# Designing a minibinder for a Nocardioides DUF1330 protein

Our target was the DUF1330 domain-containing protein from Nocardioides sp. cx-173.

Target sequence: MARGYVIAHYQAVHDPQGMEQYAKAAMPVLAEHGGRVIVAETAASVVEGDAWTSAQLVVIEFDSVDAARTWYDSPGYQAARAFRQASAECEVMIVSGFEPPQASKVFRSPGRPC

Starting binder: SKNERYFYIFLLKFLIFFLEVLLDIGAPDEDIERTLRLIRGLRKRHSPNWEKEDKEIVEYANRRMAQ

Every structure and binding outcome here was computed, and none was measured in the lab.

## The second helix and the hydrophobic face

Round 1 made two edits to the binder: Gly41 to Lys in its second helix and Asn62 to Lys in its third. The design was predicted to bind better and became the current lead. Gly41 had no lasting contact, whereas Lys41 formed a salt bridge with target Glu41, taking over from binder Arg45. Position 62 had no steady contact before or after, so the new bridge is a plausible explanation, though neither edit was tried alone.

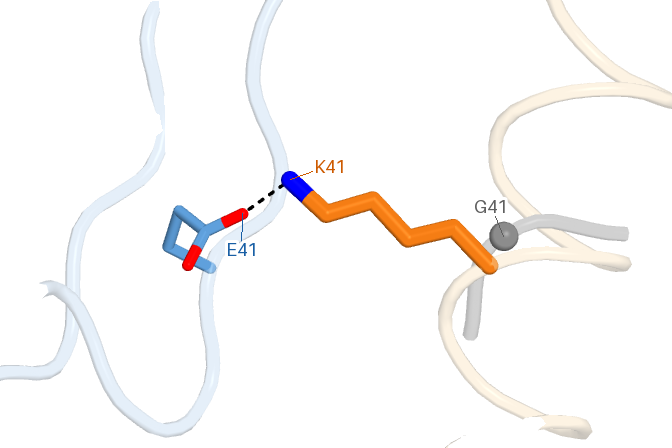
Binder Gly41 to Lys beside target Glu41, with the old side chain in gray, the new one in orange and the target in blue. Throughout, dashed lines are the polar contacts of just the one model drawn; the text counts only contacts that most of the models share.

Round 2 changed Phe18 to Ile in the binder's first helix, and the modelled interaction got far weaker. The ring had spanned target Met27, Leu30, Ala31 and Val37, while isoleucine reached only Met27 and Val37. A backbone hydrogen bond between binder Asn3 and target Gln56 also disappeared. This greasy patch seems to need a large side chain, and Phe18 stayed.

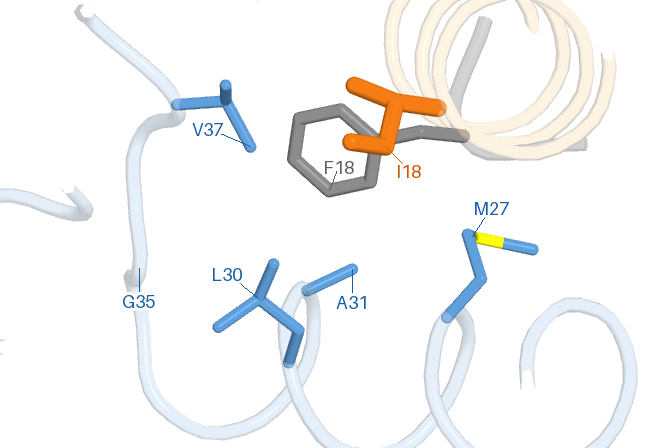
Binder Phe18 to Ile among target Met27, Leu30, Ala31, Gly35 and Val37.

In round 3, Asp31 to Ser, in the second helix, ranked lower and was dropped. Aspartate had only grazed target Arg36, and serine made no stable contact. Perhaps a negative charge helps near that arginine, but so faint a contact explains little.

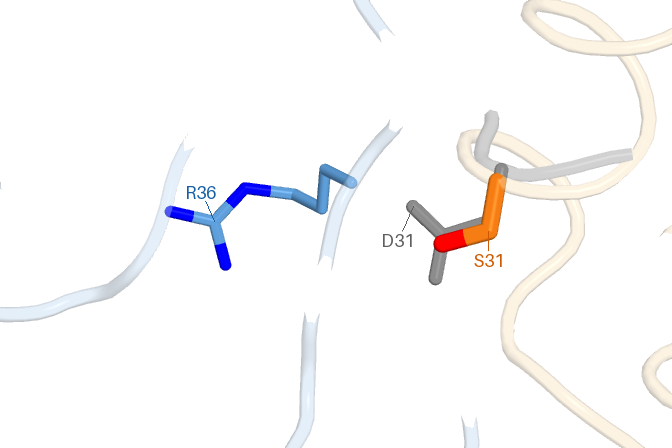
Binder Asp31 to Ser near target Arg36.

Round 4 tried Leu11 to Arg in the first helix, which was predicted to bind far worse. Leucine had rested on target Ala40, and arginine touched Thr42 and Val58 as well. Binder Leu15 and Leu42 gained packing too, but Asn3 lost its hydrogen bonds to target Gln56, and binder Phe7 left target Thr42. Partly burying a charge probably cost more than the extra packing returned. The current lead kept its leucine.

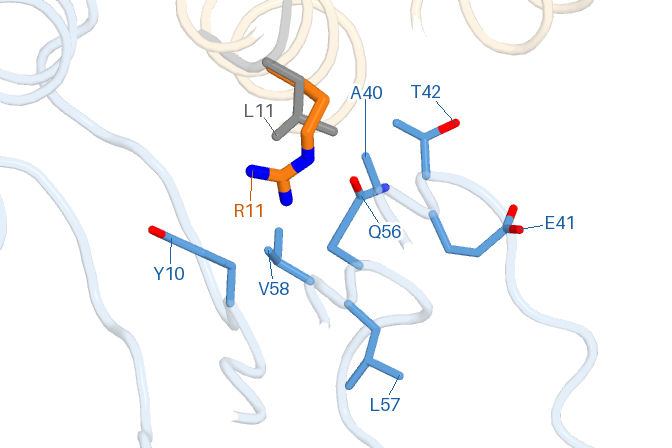
Binder Leu11 to Arg with target residues including Ala40, Thr42, Gln56 and Val58.

Back in the second helix, round 5 changed Arg34 to Gln, and it underperformed in silico. You might have expected a gain, since the binder's arginine sat close to the like charge of target Arg36. But it also packed against that residue, while glutamine merely brushed target Val37 and Ile38. The packing may have outweighed the repulsion, and Arg34 remained.

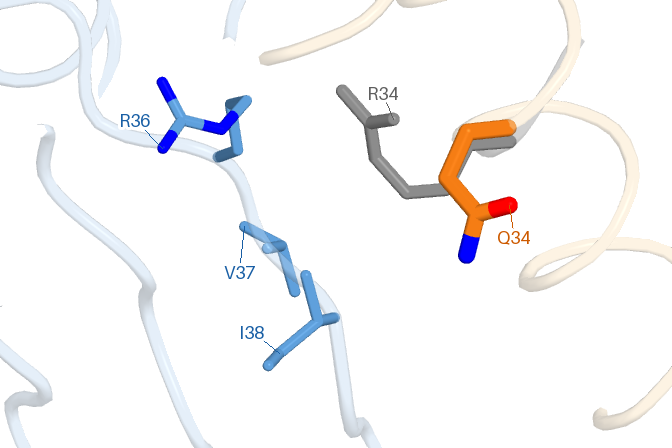
Binder Arg34 to Gln beside target Arg36, Val37 and Ile38.

Round 6 paired Phe7 to Ile with Phe18 to Trp, both in the first helix, and ranked about level with the current lead. Ile7 kept target Val13 and Gln56 but lost Tyr10 and Thr42. Trp18 covered the old ring's whole patch and added target Gly35. Among other shifts, binder Asn3 moved its hydrogen bonding from target Gln56 to the Gln11 backbone. A gain may have offset a loss, or both edits may have been neutral. Neither was carried forward.

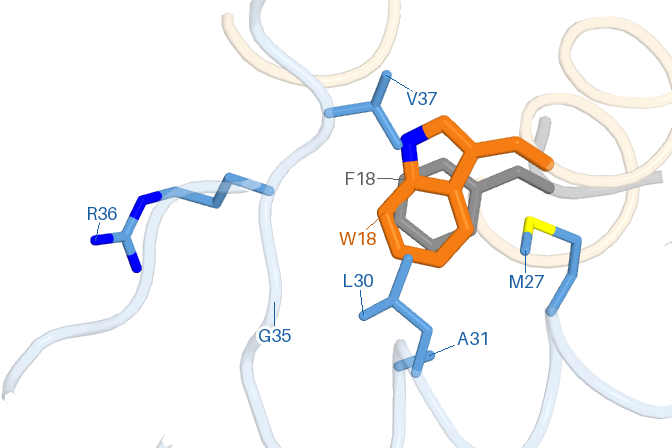
Binder Phe18 to Trp among target Met27, Leu30, Ala31, Gly35, Arg36 and Val37.

## The salt bridges and the rim

Round 7, Lys41 to Arg, left predicted binding essentially unchanged. Arginine kept the salt bridge to target Glu41, and binder Arg45 rejoined it, while binder Asn3 lost its backbone hydrogen bond to target Gln56. Either positive side chain appeared to serve, and lysine stayed.

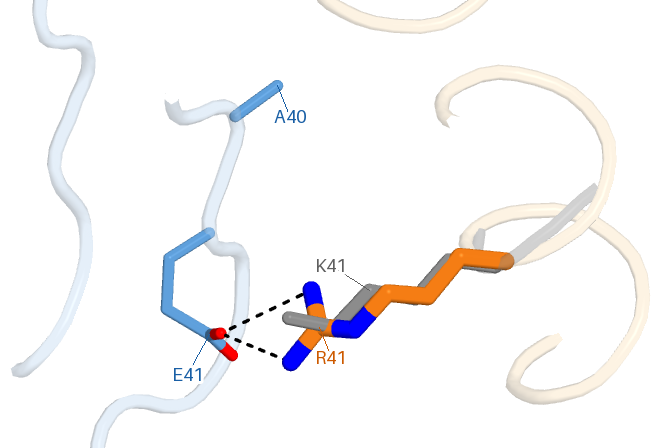
Binder Lys41 to Arg beside target Ala40 and Glu41.

In round 8, Lys13 to Ile, in the first helix, made little difference to the ranking and was set aside. Isoleucine still lay against target Glu20 but could not form lysine's salt bridge. Binder Phe17 also lost touch with that glutamate, while binder Val21 gained target Ala31. Apparently this bridge was replaceable.

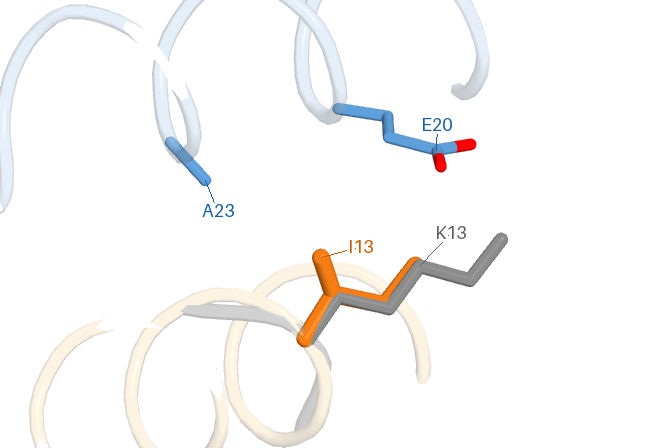
Binder Lys13 to Ile beside target Glu20 and Ala23.

Round 9 changed Tyr6 to Glu near the start of the first helix. It ranked higher and became the current lead. Tyrosine had leaned on target Val13 and Pro16, whereas glutamate only skimmed Val13, and binder Asn3 lost a hydrogen bond to target Gln56. Notice that contacts were only lost, so they do not explain the gain.

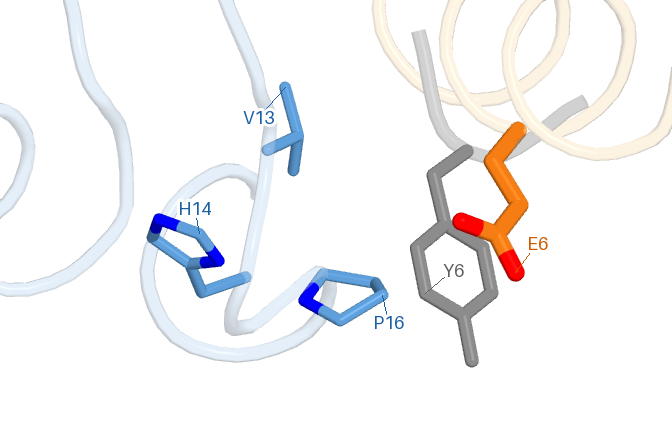
Binder Tyr6 to Glu near target Val13, His14 and Pro16.

At the same end of that helix, round 10 combined Glu4 to Gln with Glu6 to Arg, and the modelled interaction held about steady. Gln4 loosened the packing that Glu4 had on target Thr42 and Ala43. Arg6 lay against target Val13 and Pro16 and hydrogen-bonded to the Val13 backbone, while binder Asn3 traded target Gln56 for Gln11, Ala12 and Val13. These new contacts brought no net benefit, and both glutamates stayed.

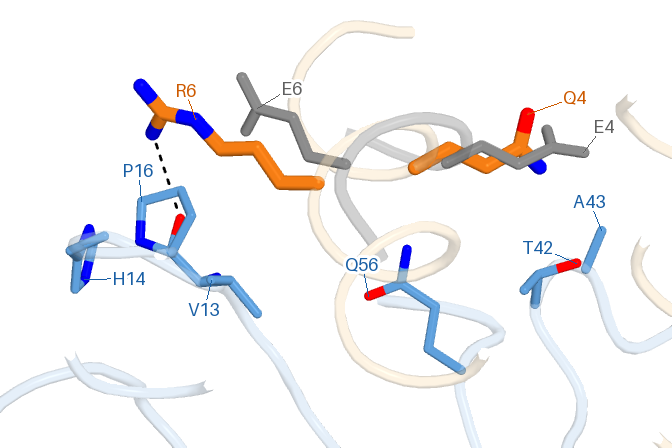
Binder Glu4 to Gln and Glu6 to Arg with target Val13, His14, Pro16, Thr42, Ala43 and Gln56.

With Arg34 to Trp in round 11, the design was predicted to bind worse. Tryptophan hydrogen-bonded to the backbone of target Val37 and rested on Ile38, but gave up the packing on Arg36. Binder Leu11 also lost contact with target Glu41. As with glutamine, leaving target Arg36 may have been the cost, and the edit was discarded.

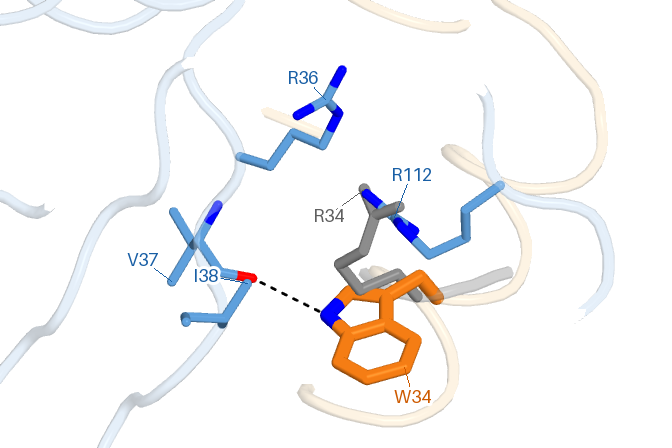
Binder Arg34 to Trp with target Arg36, Val37, Ile38 and Arg112.

## Along the target's helix

Round 12 changed Phe14 to Met in the middle of the first helix. It outperformed the current lead in silico and took its place. Methionine kept the ring's contacts with target Ala23 and Met27 but not Val37. Meanwhile, binder Leu38 gained packing on target Ile38, and binder Val21 lost target Met27. A slimmer, flexible side chain may have let the two surfaces settle together more comfortably.

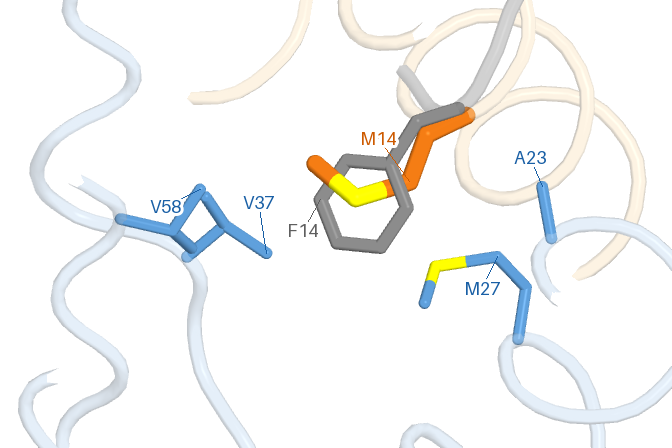
Binder Phe14 to Met among target Ala23, Met27, Val37 and Val58.

Farther along that helix, round 13 tried Val21 to Ile, with no real change in rank. Valine touched target Pro28, and the longer isoleucine reached Met27 as well. Restoring that contact seemed to matter little, so valine remained.

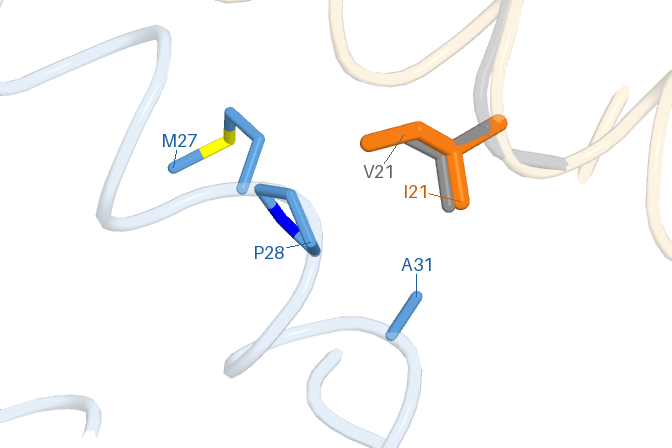
Binder Val21 to Ile beside target Met27, Pro28 and Ala31.

## Around target Thr42 and Tyr10

Round 14 made the edit Arg45 to Tyr in the second helix, and predicted binding stayed much the same. Arginine had lightly touched target Thr42 and Ala43, whereas tyrosine settled on Ala43. Firmer contact with this loop apparently added little, and the edit was not kept.

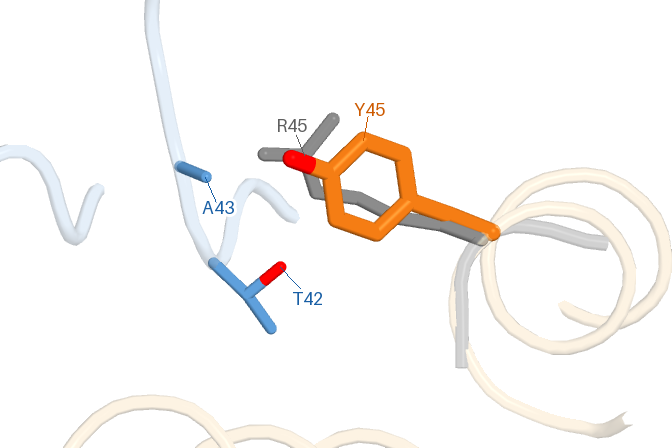
Binder Arg45 to Tyr beside target Thr42 and Ala43.

Round 15 brought Phe7 to Arg together with Lys41 to Trp, and the pair ranked far lower. Arg7 kept target Thr42 and Gln56, even hydrogen-bonding to the Thr42 backbone, but lost Tyr10 and Val13. Trp41 gave up the salt bridge and hardly reached target Ala40 and Glu41. Binder Phe10 also slipped off target Tyr22, and binder Leu38 off target Ile38. Lost hydrophobic packing, lost charge pairing or both could be responsible, and both edits were dropped.

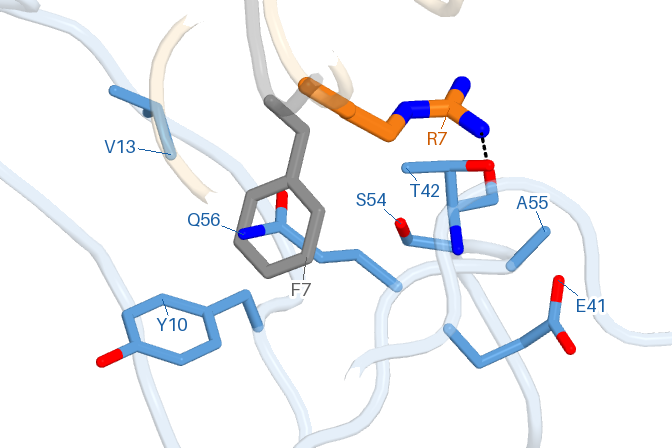
Binder Phe7 to Arg with target residues including Tyr10, Val13, Thr42 and Gln56.

In round 16, Phe10 to Leu came with its first-helix neighbour, Leu11 to His, and the modelled interaction got weaker. Leu10 kept target Met19 but exchanged Tyr10 and Tyr22 for Val13 and Pro16. His11 kept target Ala40, hydrogen-bonded to the Glu41 backbone and touched Thr42, which lost its packing with binder Phe7 and His46. That echoes round 4, where a polar residue at position 11 also seemed to disturb its neighbours, although the missing aromatic contacts could matter as much. The current lead stood.

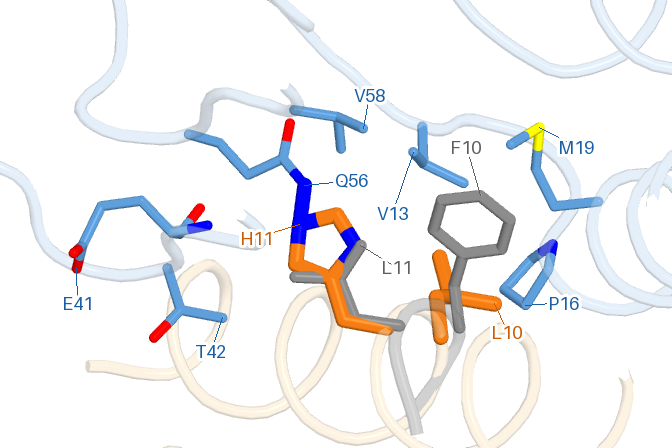
Binder Phe10 to Leu and Leu11 to His with target residues including Val13, Pro16, Met19, Glu41 and Thr42.

## The ends of the binder's first helix

Round 17, Asn3 to Ser, performed about as well in silico as the current lead. The backbone hydrogen bond to target Gln56 gave way to a glancing contact, which suggests that losing this bond was not what drove the earlier large drops. Asparagine was retained.

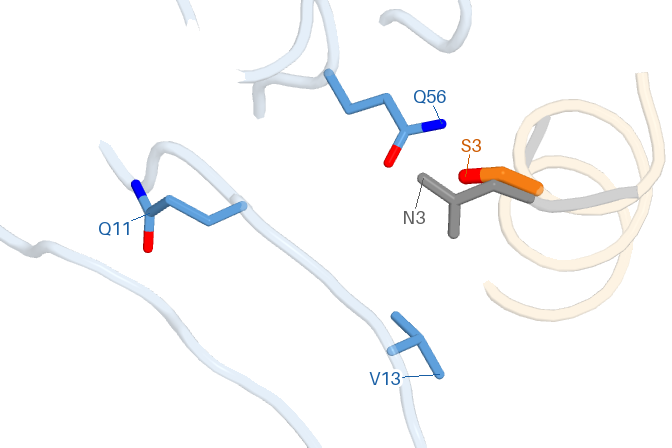
Binder Asn3 to Ser near target Gln11, Val13 and Gln56.

Round 18 changed Leu22 to Met, and the ranking hardly moved. Leucine had only just reached target Ala31, and methionine made no lasting contact, so there was probably little at stake. Leucine stayed.

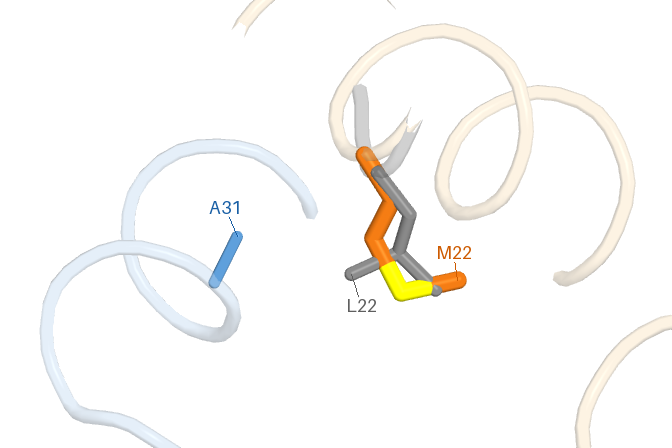
Binder Leu22 to Met near target Ala31.

## The whole interface

The best design was the one from round 12, carrying Tyr6 to Glu, Phe14 to Met, Gly41 to Lys and Asn62 to Lys. It ranked far higher than the start, and its interface was predicted with confidence.

Final binder: SKNEREFYIFLLKMLIFFLEVLLDIGAPDEDIERTLRLIRKLRKRHSPNWEKEDKEIVEYAKRRMAQ

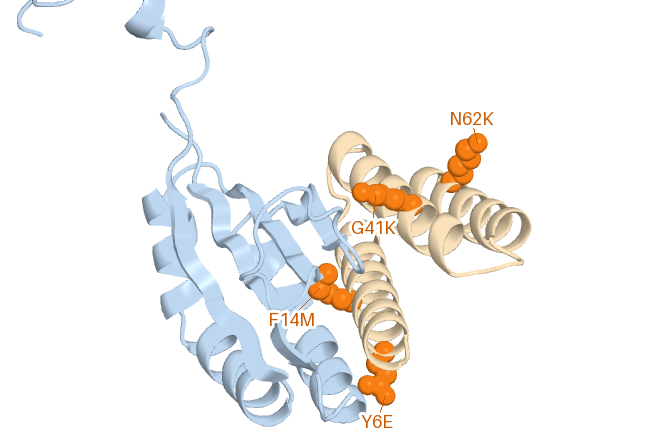
The final complex, with the target in pale blue, the binder in pale orange and the side chains that differ from the start as orange spheres.

So what does this target want? The predictions favor a hydrophobic face along the binder's first helix. They call for a large aromatic at position 18 over target Met27, Leu30, Ala31 and Val37, methionine at 14 against target Ala23 and Met27, and leucine at 11 on target Ala40. Binder Phe7 and Phe10, around target Tyr10, look worth keeping, though each was only edited in a pair. Binder Leu15 and Phe17 completed that face but were never varied.

Around it, the predictions favor lysine or arginine at binder position 41 opposite target Glu41, and binder Arg34 and Asp31 near target Arg36. At binder position 6 they prefer glutamate to tyrosine, without showing that a negative charge is required. The edits tried at binder positions 3, 13, 21, 22 and 45 made little difference.

They argue against shrinking binder position 18, putting a charged or polar residue at 11, or replacing Arg34 just because a like charge is nearby. And they caution us about added contacts, since several designs gained a hydrogen bond or extra packing and were still predicted to bind worse.